Engineer: The target is BQ2448_7271 protein from Microbotryum; the sequence may be one domain of it.
Target sequence: MPVQSIKSEAQYKEIVGASGLTAIQFIAPWDEASKSLAPKFEGYSLSKNFSNVKFYKADINEHEDIGMASGVKNHTFRFLKDGQVKAEFKGDNYAALEASRNCPTGINPLY
Starting nanobody, numbered sequentially along the chain: EVQLVESGGGLVQAGGSLRLSCVASGIDFSIYVMAWYRQPPGNERDWVATIFLELTEYADSVKGRFTVSRDNAKNTLYLQMNSLEPEDTATYYCWDVIDDIWGQGTLVTVSS

Computed backbone of the complex, before any changes:
């Protein structure tokens, strides 16, 4: 299914509270990764390999309320399962993923 | 319950290649966000590579030599390791980031 745009905080909260698997690209227009990775993310949304994942995008410049609600300040991918954030990925300077245990925290210095 | 089993480790001479496999099994899992870590003898576990959907990233020490890939039909994550060096000697672990599940590891020994 095509990537769906999130256009309000209310919509964002409904989406992140949903059951199942969800991937969100948080777009920050000042971050070049937003432009370079958007076509790839769209390609994944149409792939049979990921047909059970719901794909969304949110522009945190156009929708500052979503940026505030999510706590995202720069380009970020999030993967959620059953209403919980399970992974974040920056796409261009990511070295490790955050886990729920005492594994190393994410490598994003902006969090 | 999700279980991860690594395989493909062994003894290889410097300059050689190995392909590690990590097979995921269980109910209600996905291998969409996975990582490889390694623990050299007497050292802490170090990040090697991540695959997020089809996006990949690598530690600087392995860039250009290692390639992570996934076969969704087989629920298997691969790590292709080329141009191996003695410094690559470690126990290699796969990690299911979404479910926070680790494999038991597979030992890779690179002789000089």
């Amino acid at each position: 299914m095509p990537v769906q745009s999130i256009k309000s905080e209310a919509q964002y909260k409904e989406i992140v509270g949903a059951s199942g698997l969800t991937a969100i690209q948080f777009i920050a227009p000042w971050d070049e990764a937003s432009k370079s990775l958007a076509p790839k993310f769209e390609g994944y949304s149409l792939s049979k390999n990921f047909s059970n994942v719901k794909f969304y995008k949110a522009d945190i410049n156009e929708h500052e309320d979503i940026g505030m609600a999510s706590g995202v300040k720069n380009h970020t991918f999030r993967f959620l399962k059953d209403g919980q954030v399970k992974a974040e990925f920056k796409g261009d300077n990511y070295a490790a993923l955050e886990a729920s245990r005492n594994c190393p925290t994410g490598i994003n210095p902006l969090y | 319950e999700v279980q991860l089993v690594e395989s493909g480790g062994g003894l290889v001479q410097a300059g050689g290649s190995l392909r590690l496999s990590c097979v995921a099994s269980g109910i209600d899992f996905s291998i969409y966000v996975m990582a490889w870590y390694r623990q050299p003898p007497g050292n802490e576990r170090d990040w090697v590579a991540t695959i997020f959907l089809e996006l990949t990233e690598y530690a600087d020490s392995v860039k250009g030599r290692f390639t992570v890939s996934r076969d969704n039909a087989k629920n298997t994550l691969y790590l292709q390791m080329n141009s191996l060096e003695p410094e690559d000697t470690a126990t290699y672990y796969c990690w299911d980031v979404i479910d926070d599940i680790w494999g038991q590891g597979t030992l890779v020994t690179v002789s000089s």

Analyst: Every structure and every outcome discussed here is the output of a structure prediction model, and no experiment has tested any of it.

Engineer: The first candidate carries E54D/L55G, both in CDR2 of the nanobody. What happens?

Analyst: Computed binding goes down sharply, so the starting design remains the parent sequence. There, Glu54 touches the target's Tyr44 and Phe50, while Leu55 lies against Tyr44, Phe77 and Phe89. With both replacements, the model no longer places either residue with confidence. Glycine has no side chain to offer those aromatic rings, which probably hurts, but the shorter acid at 54 changes too, so the blame can't be divided.

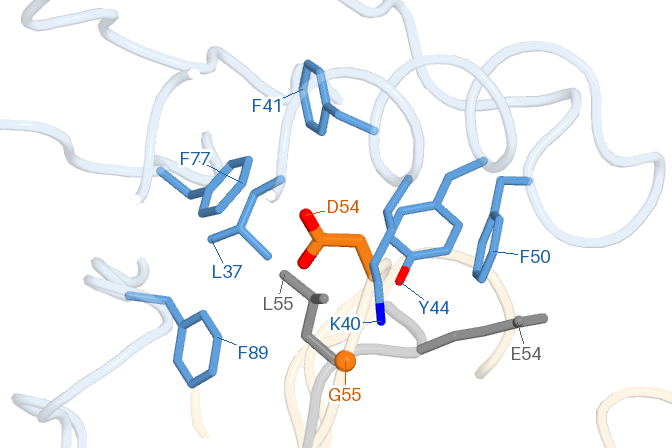
E54D/L55G laid onto the parent's pose, with the old side chains gray, the new ones orange and target residues, including Tyr44, Phe77 and Phe89, blue. Throughout, dashed lines are the polar contacts of just the one model drawn; a bond that most other predictions lack is treated as absent in the text.

Engineer: Next is E54V/D99Y, pairing a CDR2 replacement with one in CDR3.

Analyst: This one also sends computed binding down by a large margin, and the parent stays. Asp99 of the parent forms a salt bridge with the target's Lys81, and Glu54 sits against Tyr44 and Phe50. Neither new residue gets a trustworthy placement. Tyrosine carries no charge to pair with Lys81, a likely part of the loss, though the valine may contribute as well.

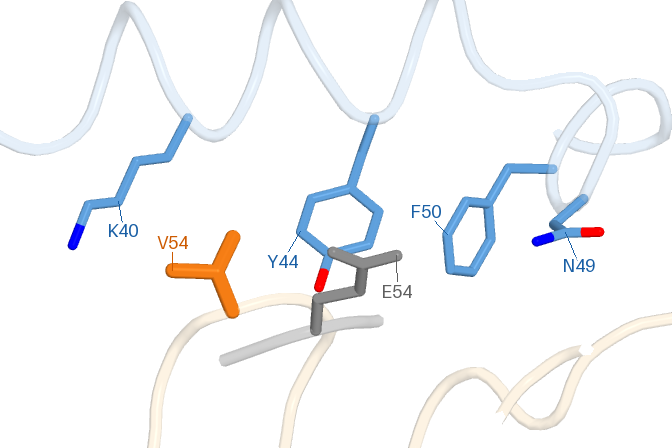
E54V beside target residues Lys40, Tyr44, Asn49 and Phe50.

Engineer: L53F is a single replacement in CDR2, one hydrophobic side chain for another. How does it do?

Analyst: Computed binding falls a long way, and the parent is unchanged. Leu53 is in a crowded spot, touching the target's Phe41, Tyr44, Phe50, Phe55 and Phe79. For phenylalanine the model finds no pose it trusts. The larger, rigid ring may not fit where leucine does, but without a reliable pose that is only a guess.

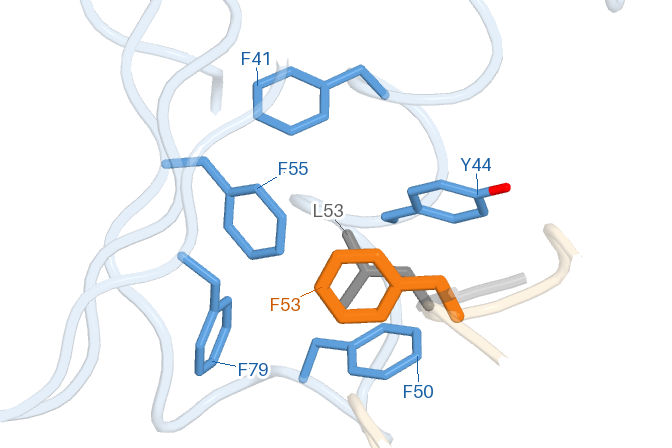
L53F beside target residues Phe41, Tyr44, Phe50, Phe55 and Phe79.

Engineer: Now Y32L/I98M, with one replacement in CDR1 and one in CDR3.

Analyst: Computed binding goes up, and this candidate becomes the parent sequence. Tyr32 had hydrogen bonds to Asn49 and Asn52 of the target as well as contacts with Leu21, Phe50, Asn52, Val53 and Phe79. Leu32 gives up the hydrogen bonds and keeps Phe50, Val53 and Phe79. Met98 still meets Phe79 and Lys86, exchanges Lys81 for Leu80, and adds Leu21. Two flexible or compact hydrophobic side chains plausibly suit this greasy patch, but the pair doesn't show which one matters more.

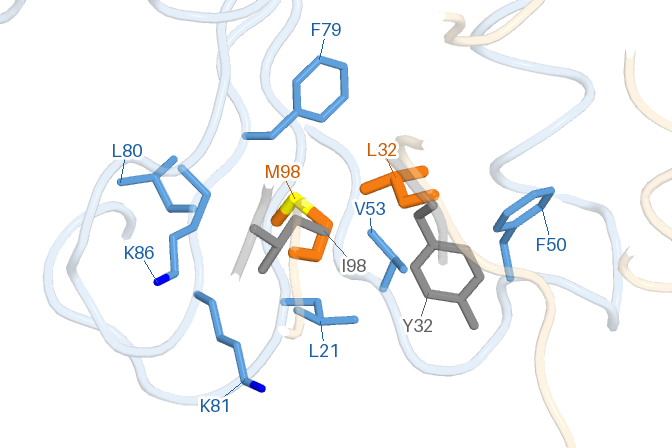
Y32L/I98M beside target residues Leu21, Phe50, Val53, Phe79, Leu80, Lys81 and Lys86.

Engineer: On that new parent, the next candidate is S30T in CDR1.

Analyst: Computed binding goes up again, and S30T is carried forward. Ser30 made a backbone-to-backbone hydrogen bond with the target's Asn49 and touched Asn49 and Phe50. Thr30 keeps Phe50 and hydrogen-bonds to Asn52 instead. The binder shifts slightly in the model, and the backbone of Asp28 now bonds to Asn52 too. Threonine keeps serine's hydroxyl and adds a methyl group, so it can probably serve both the polar and the hydrophobic neighbor.

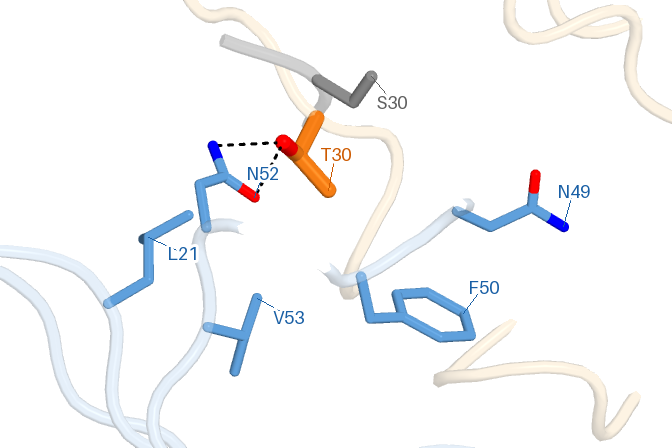
S30T, with the old binder laid onto the new pose, beside target residues Leu21, Asn49, Phe50, Asn52 and Val53.

Engineer: Position 53 comes up again with L53A. What does the smaller side chain do?

Analyst: It costs a great deal: computed binding drops steeply, and the parent stays. Of leucine's five target neighbors, Ala53 keeps only Tyr44. Phe52 of the binder picks up Phe41 and Tyr44 as the pose moves, yet that doesn't make up for the loss. Alanine is probably too small to fill the space among these aromatic residues.

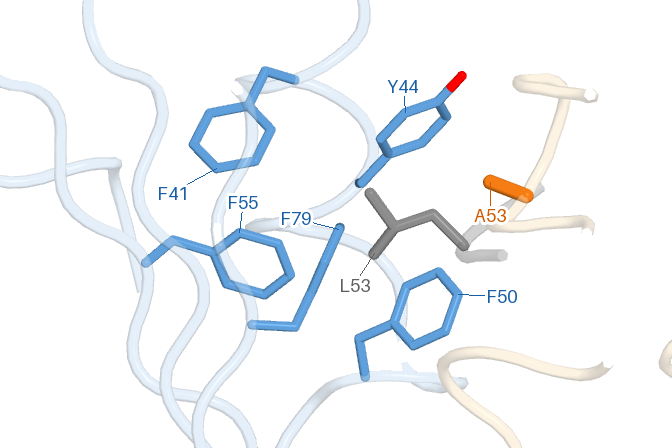
L53A beside target residues Phe41, Tyr44, Phe50, Phe55 and Phe79.

Engineer: L53R/M98F changes the same CDR2 position along with the new methionine in CDR3.

Analyst: Computed binding is far lower, so nothing is carried forward. Leu53 has its five hydrophobic or aromatic neighbors to lose, and Met98 has Phe79, Leu80 and Lys86. Neither replacement is placed with confidence. A positive charge at 53 looks poorly matched to such greasy surroundings, though M98F could share the blame.

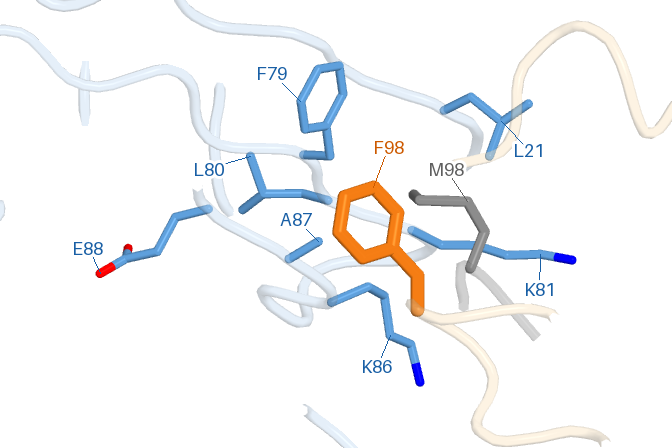
M98F laid onto the parent's pose, beside target residues including Leu21, Phe79, Leu80, Lys81 and Lys86.

Engineer: D28R reverses the charge of a CDR1 residue. Does that matter here?

Analyst: A lot, by this prediction: computed binding goes down heavily, and the parent holds. The backbone of Asp28 hydrogen-bonds to the target's Asn52, whereas Arg28 has no lasting contact with the target. The pose shifts as well, and Leu53 loses Phe50 and Phe55. Because the original bond comes from the backbone, the contacts don't show why the side chain matters so much.

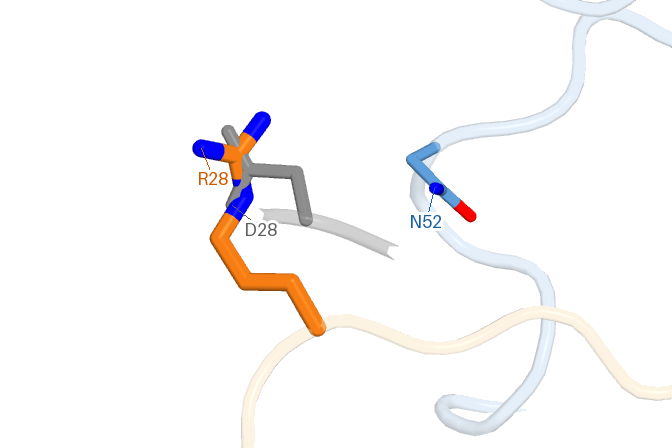
D28R beside target residue Asn52.

Engineer: The next candidate is F52L/E54D, two milder replacements within CDR2.

Analyst: Mild or not, they bring computed binding down by a wide margin, and the parent is kept. Phe52 touches the target's Phe79, Phe89 and Tyr94; Leu52 loses Tyr94. Glu54 touches Tyr44 and Phe50 and hydrogen-bonds to Asn49, and Asp54 loses that bond. The smaller side chain at 52 and the shorter acid at 54 may each reach less of the target, but they are tested only together.

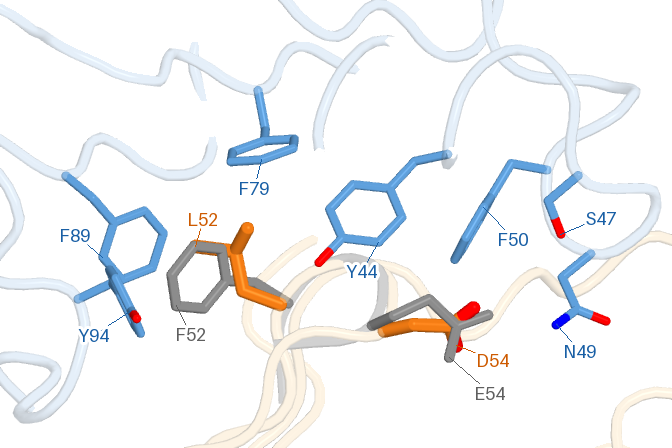
F52L/E54D beside target residues including Tyr44, Asn49, Phe50, Phe79, Phe89 and Tyr94.

Engineer: Back in CDR1, L32W puts a much larger side chain at a position already changed once.

Analyst: Computed binding falls far below the parent, which stays in place. Curiously, Trp32 touches more of the target than Leu32 does: it keeps Phe50, Val53 and Phe79, loses Leu21, and adds Ala23, Tyr44 and Phe55. But the pose moves, and the hydrogen bonds to Asn52 from Thr30 and from the backbone of Asp28 disappear. The bulk of tryptophan probably disturbs its neighbors more than its extra contacts repay.

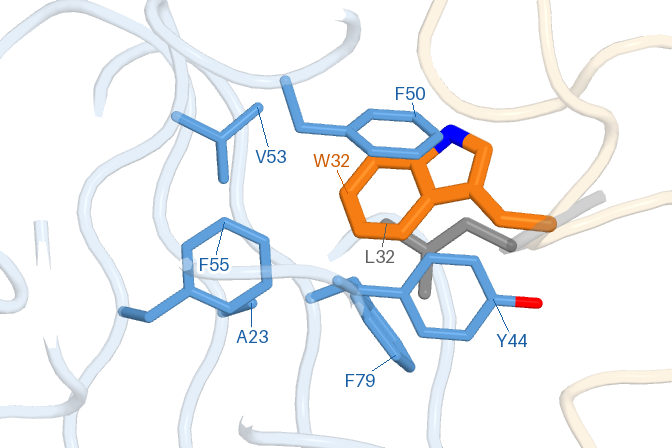
L32W, with the old binder laid onto the new pose, beside target residues Ala23, Tyr44, Phe50, Val53, Phe55 and Phe79.

Engineer: L53F returns, this time on the current parent. Is the answer any different?

Analyst: Computed binding still goes down, though less drastically than on the starting design, and the parent stays. This time Phe53 has a pose, and it touches the same five target residues as leucine. The binder shifts, and Glu54 loses its hydrogen bond to Asn49. Phenylalanine's size may cause that shift, but the contacts at 53 themselves don't explain the drop.

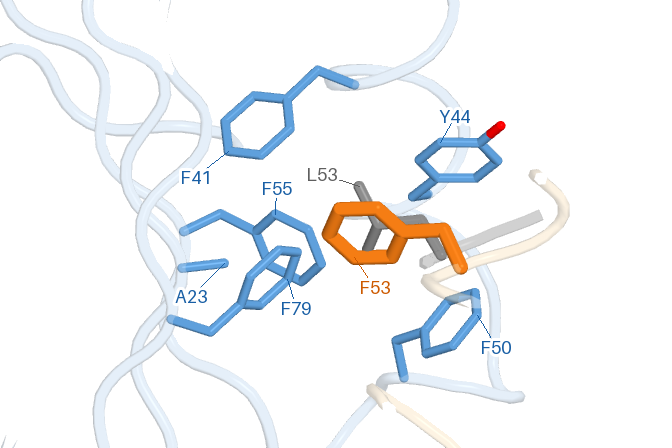
L53F on the current parent, beside target residues including Phe41, Tyr44, Phe50, Phe55 and Phe79.

Engineer: T30V/E57W joins a CDR1 replacement to one in CDR2.

Analyst: The result is a large fall in computed binding, and the parent is retained. Val30 still touches Phe50 but loses the hydrogen bond to Asn52, as expected of a side chain without a hydroxyl. Trp57 gains plenty: where Glu57 met only Tyr94, it also meets Phe89 and Asp92 and bonds to the backbone of Gly91. The pose shifts, and Leu32 loses Leu21. Which replacement does the harm remains open.

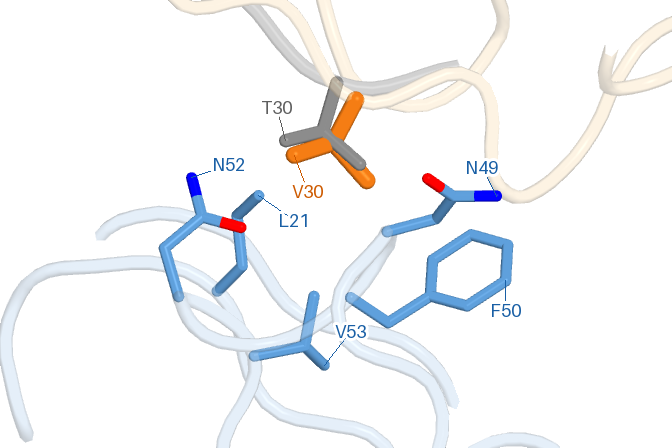
T30V beside target residues Leu21, Asn49, Phe50, Asn52 and Val53.

Engineer: L32Y/M98I puts the starting residues back at both positions, while Thr30 remains.

Analyst: Computed binding goes down, and the parent keeps its leucine and methionine. Tyr32 touches the same target residues as Leu32, and Ile98 trades Leu80 for Lys81. Elsewhere, Thr30 and the backbone of Asp28 both lose their hydrogen bonds to Asn52. This agrees with the earlier gain from the opposite pair, but again doesn't separate the two positions.

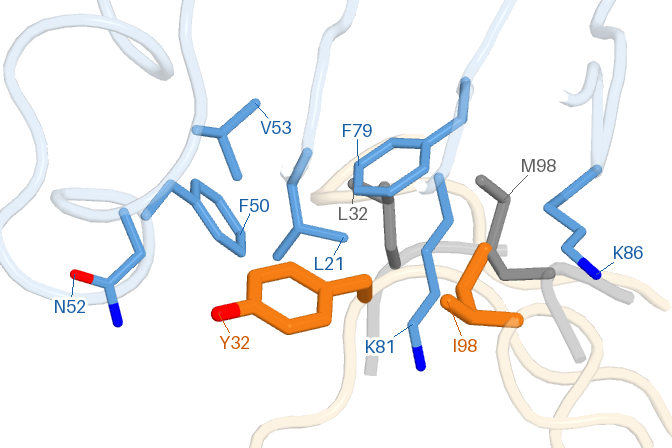
L32Y/M98I beside target residues including Leu21, Phe50, Asn52, Val53, Phe79, Lys81 and Lys86.

Engineer: M98D tests an acid at that CDR3 position, with target lysines nearby.

Analyst: The lysines don't rescue it: computed binding drops severely, and the parent stands. Asp98 keeps Phe79 and gains a backbone hydrogen bond to Lys81, but loses Leu80 and Lys86. The pose shifts, and Leu32 loses Leu21. A charged side chain is probably a poor substitute for methionine beside Phe79 and Leu80.

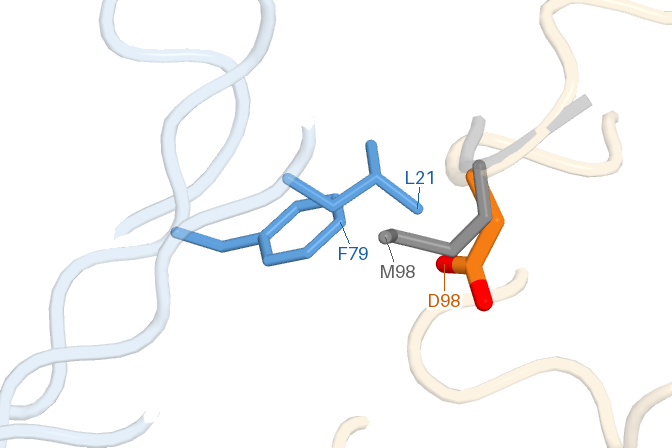
M98D, with the old binder laid onto the new pose, beside target residues Leu21 and Phe79.

Engineer: M98V keeps the position hydrophobic but makes it smaller.

Analyst: That also lowers computed binding greatly, leaving the parent as it is. Val98 touches Lys81 and Lys86 but no longer reaches Phe79 or Leu80. In the shifted pose, Leu53 also loses Phe55 and Phe79, while Glu54 gains a salt bridge with Lys40. Valine is shorter than methionine, which likely explains the lost reach.

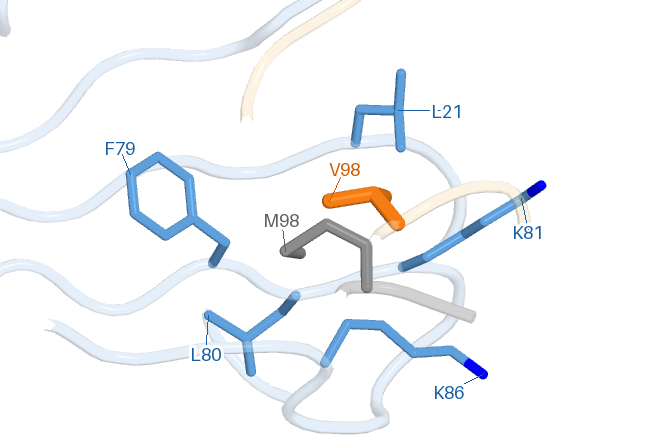
M98V beside target residues Leu21, Phe79, Leu80, Lys81 and Lys86.

Engineer: The last candidate is E54Y, a lone replacement at 54.

Analyst: Computed binding holds about level, so the parent is kept. Tyr54 gives up Phe50 and the hydrogen bond to Asn49. In return it touches Lys40, Phe41 and Tyr44 and bonds to the backbone of Leu37 and Phe41. An aromatic side chain with a hydroxyl can plausibly replace one set of contacts with another here.

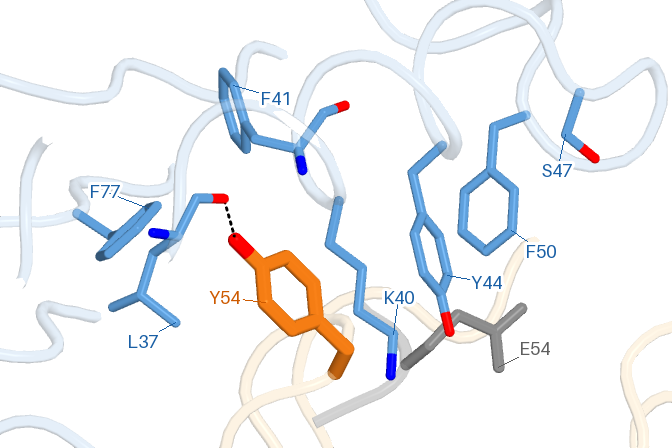
E54Y beside target residues including Leu37, Lys40, Phe41, Tyr44 and Phe50.

Engineer: Which sequence stands at the end?

Analyst: The one with Y32L, I98M and S30T, whose computed binding is far above the starting design's.
Final sequence: EVQLVESGGGLVQAGGSLRLSCVASGIDFTILVMAWYRQPPGNERDWVATIFLELTEYADSVKGRFTVSRDNAKNTLYLQMNSLEPEDTATYYCWDVMDDIWGQGTLVTVSS

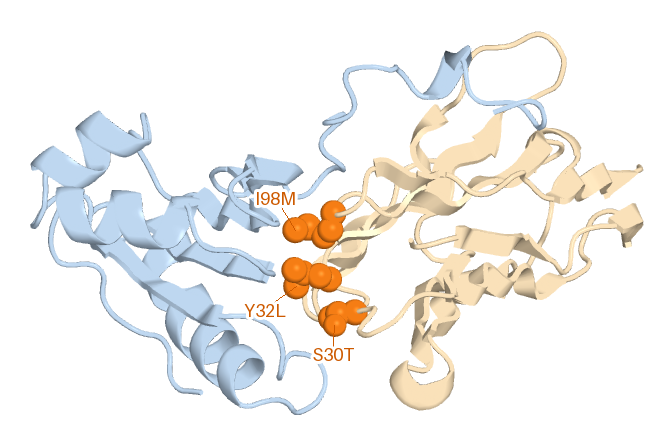
The whole final complex, target pale blue and binder pale orange, with the side chains that differ from the start as orange spheres.

Engineer: What does this target want from a binder?

Analyst: The predictions favor a snug hydrophobic core with polar contacts around it. Leu53 is the clearest case: among the target's Phe41, Tyr44, Phe50, Phe55 and Phe79, alanine and phenylalanine both do worse alone, and arginine fails in a pair. At 98, methionine is favored beside Phe79 and Leu80; valine and aspartate lose heavily. At 32, leucine looks better than tryptophan, and probably better than tyrosine, though that comparison always comes with a change at 98.

Around this core, threonine at 30 improves on serine, with a hydrogen bond to Asn52, and Asp28 should not become arginine. Position 54 accepts glutamate or tyrosine about equally. Keeping Phe52, Leu55 and Asp99, the last for its salt bridge with Lys81, is sensible but less certain, since each is changed only alongside another residue.

What to avoid is charge in the hydrophobic core, side chains too small to fill it, and bulk that shifts the pose. Extra contacts alone are a poor guide: Trp32 gains several and still loses.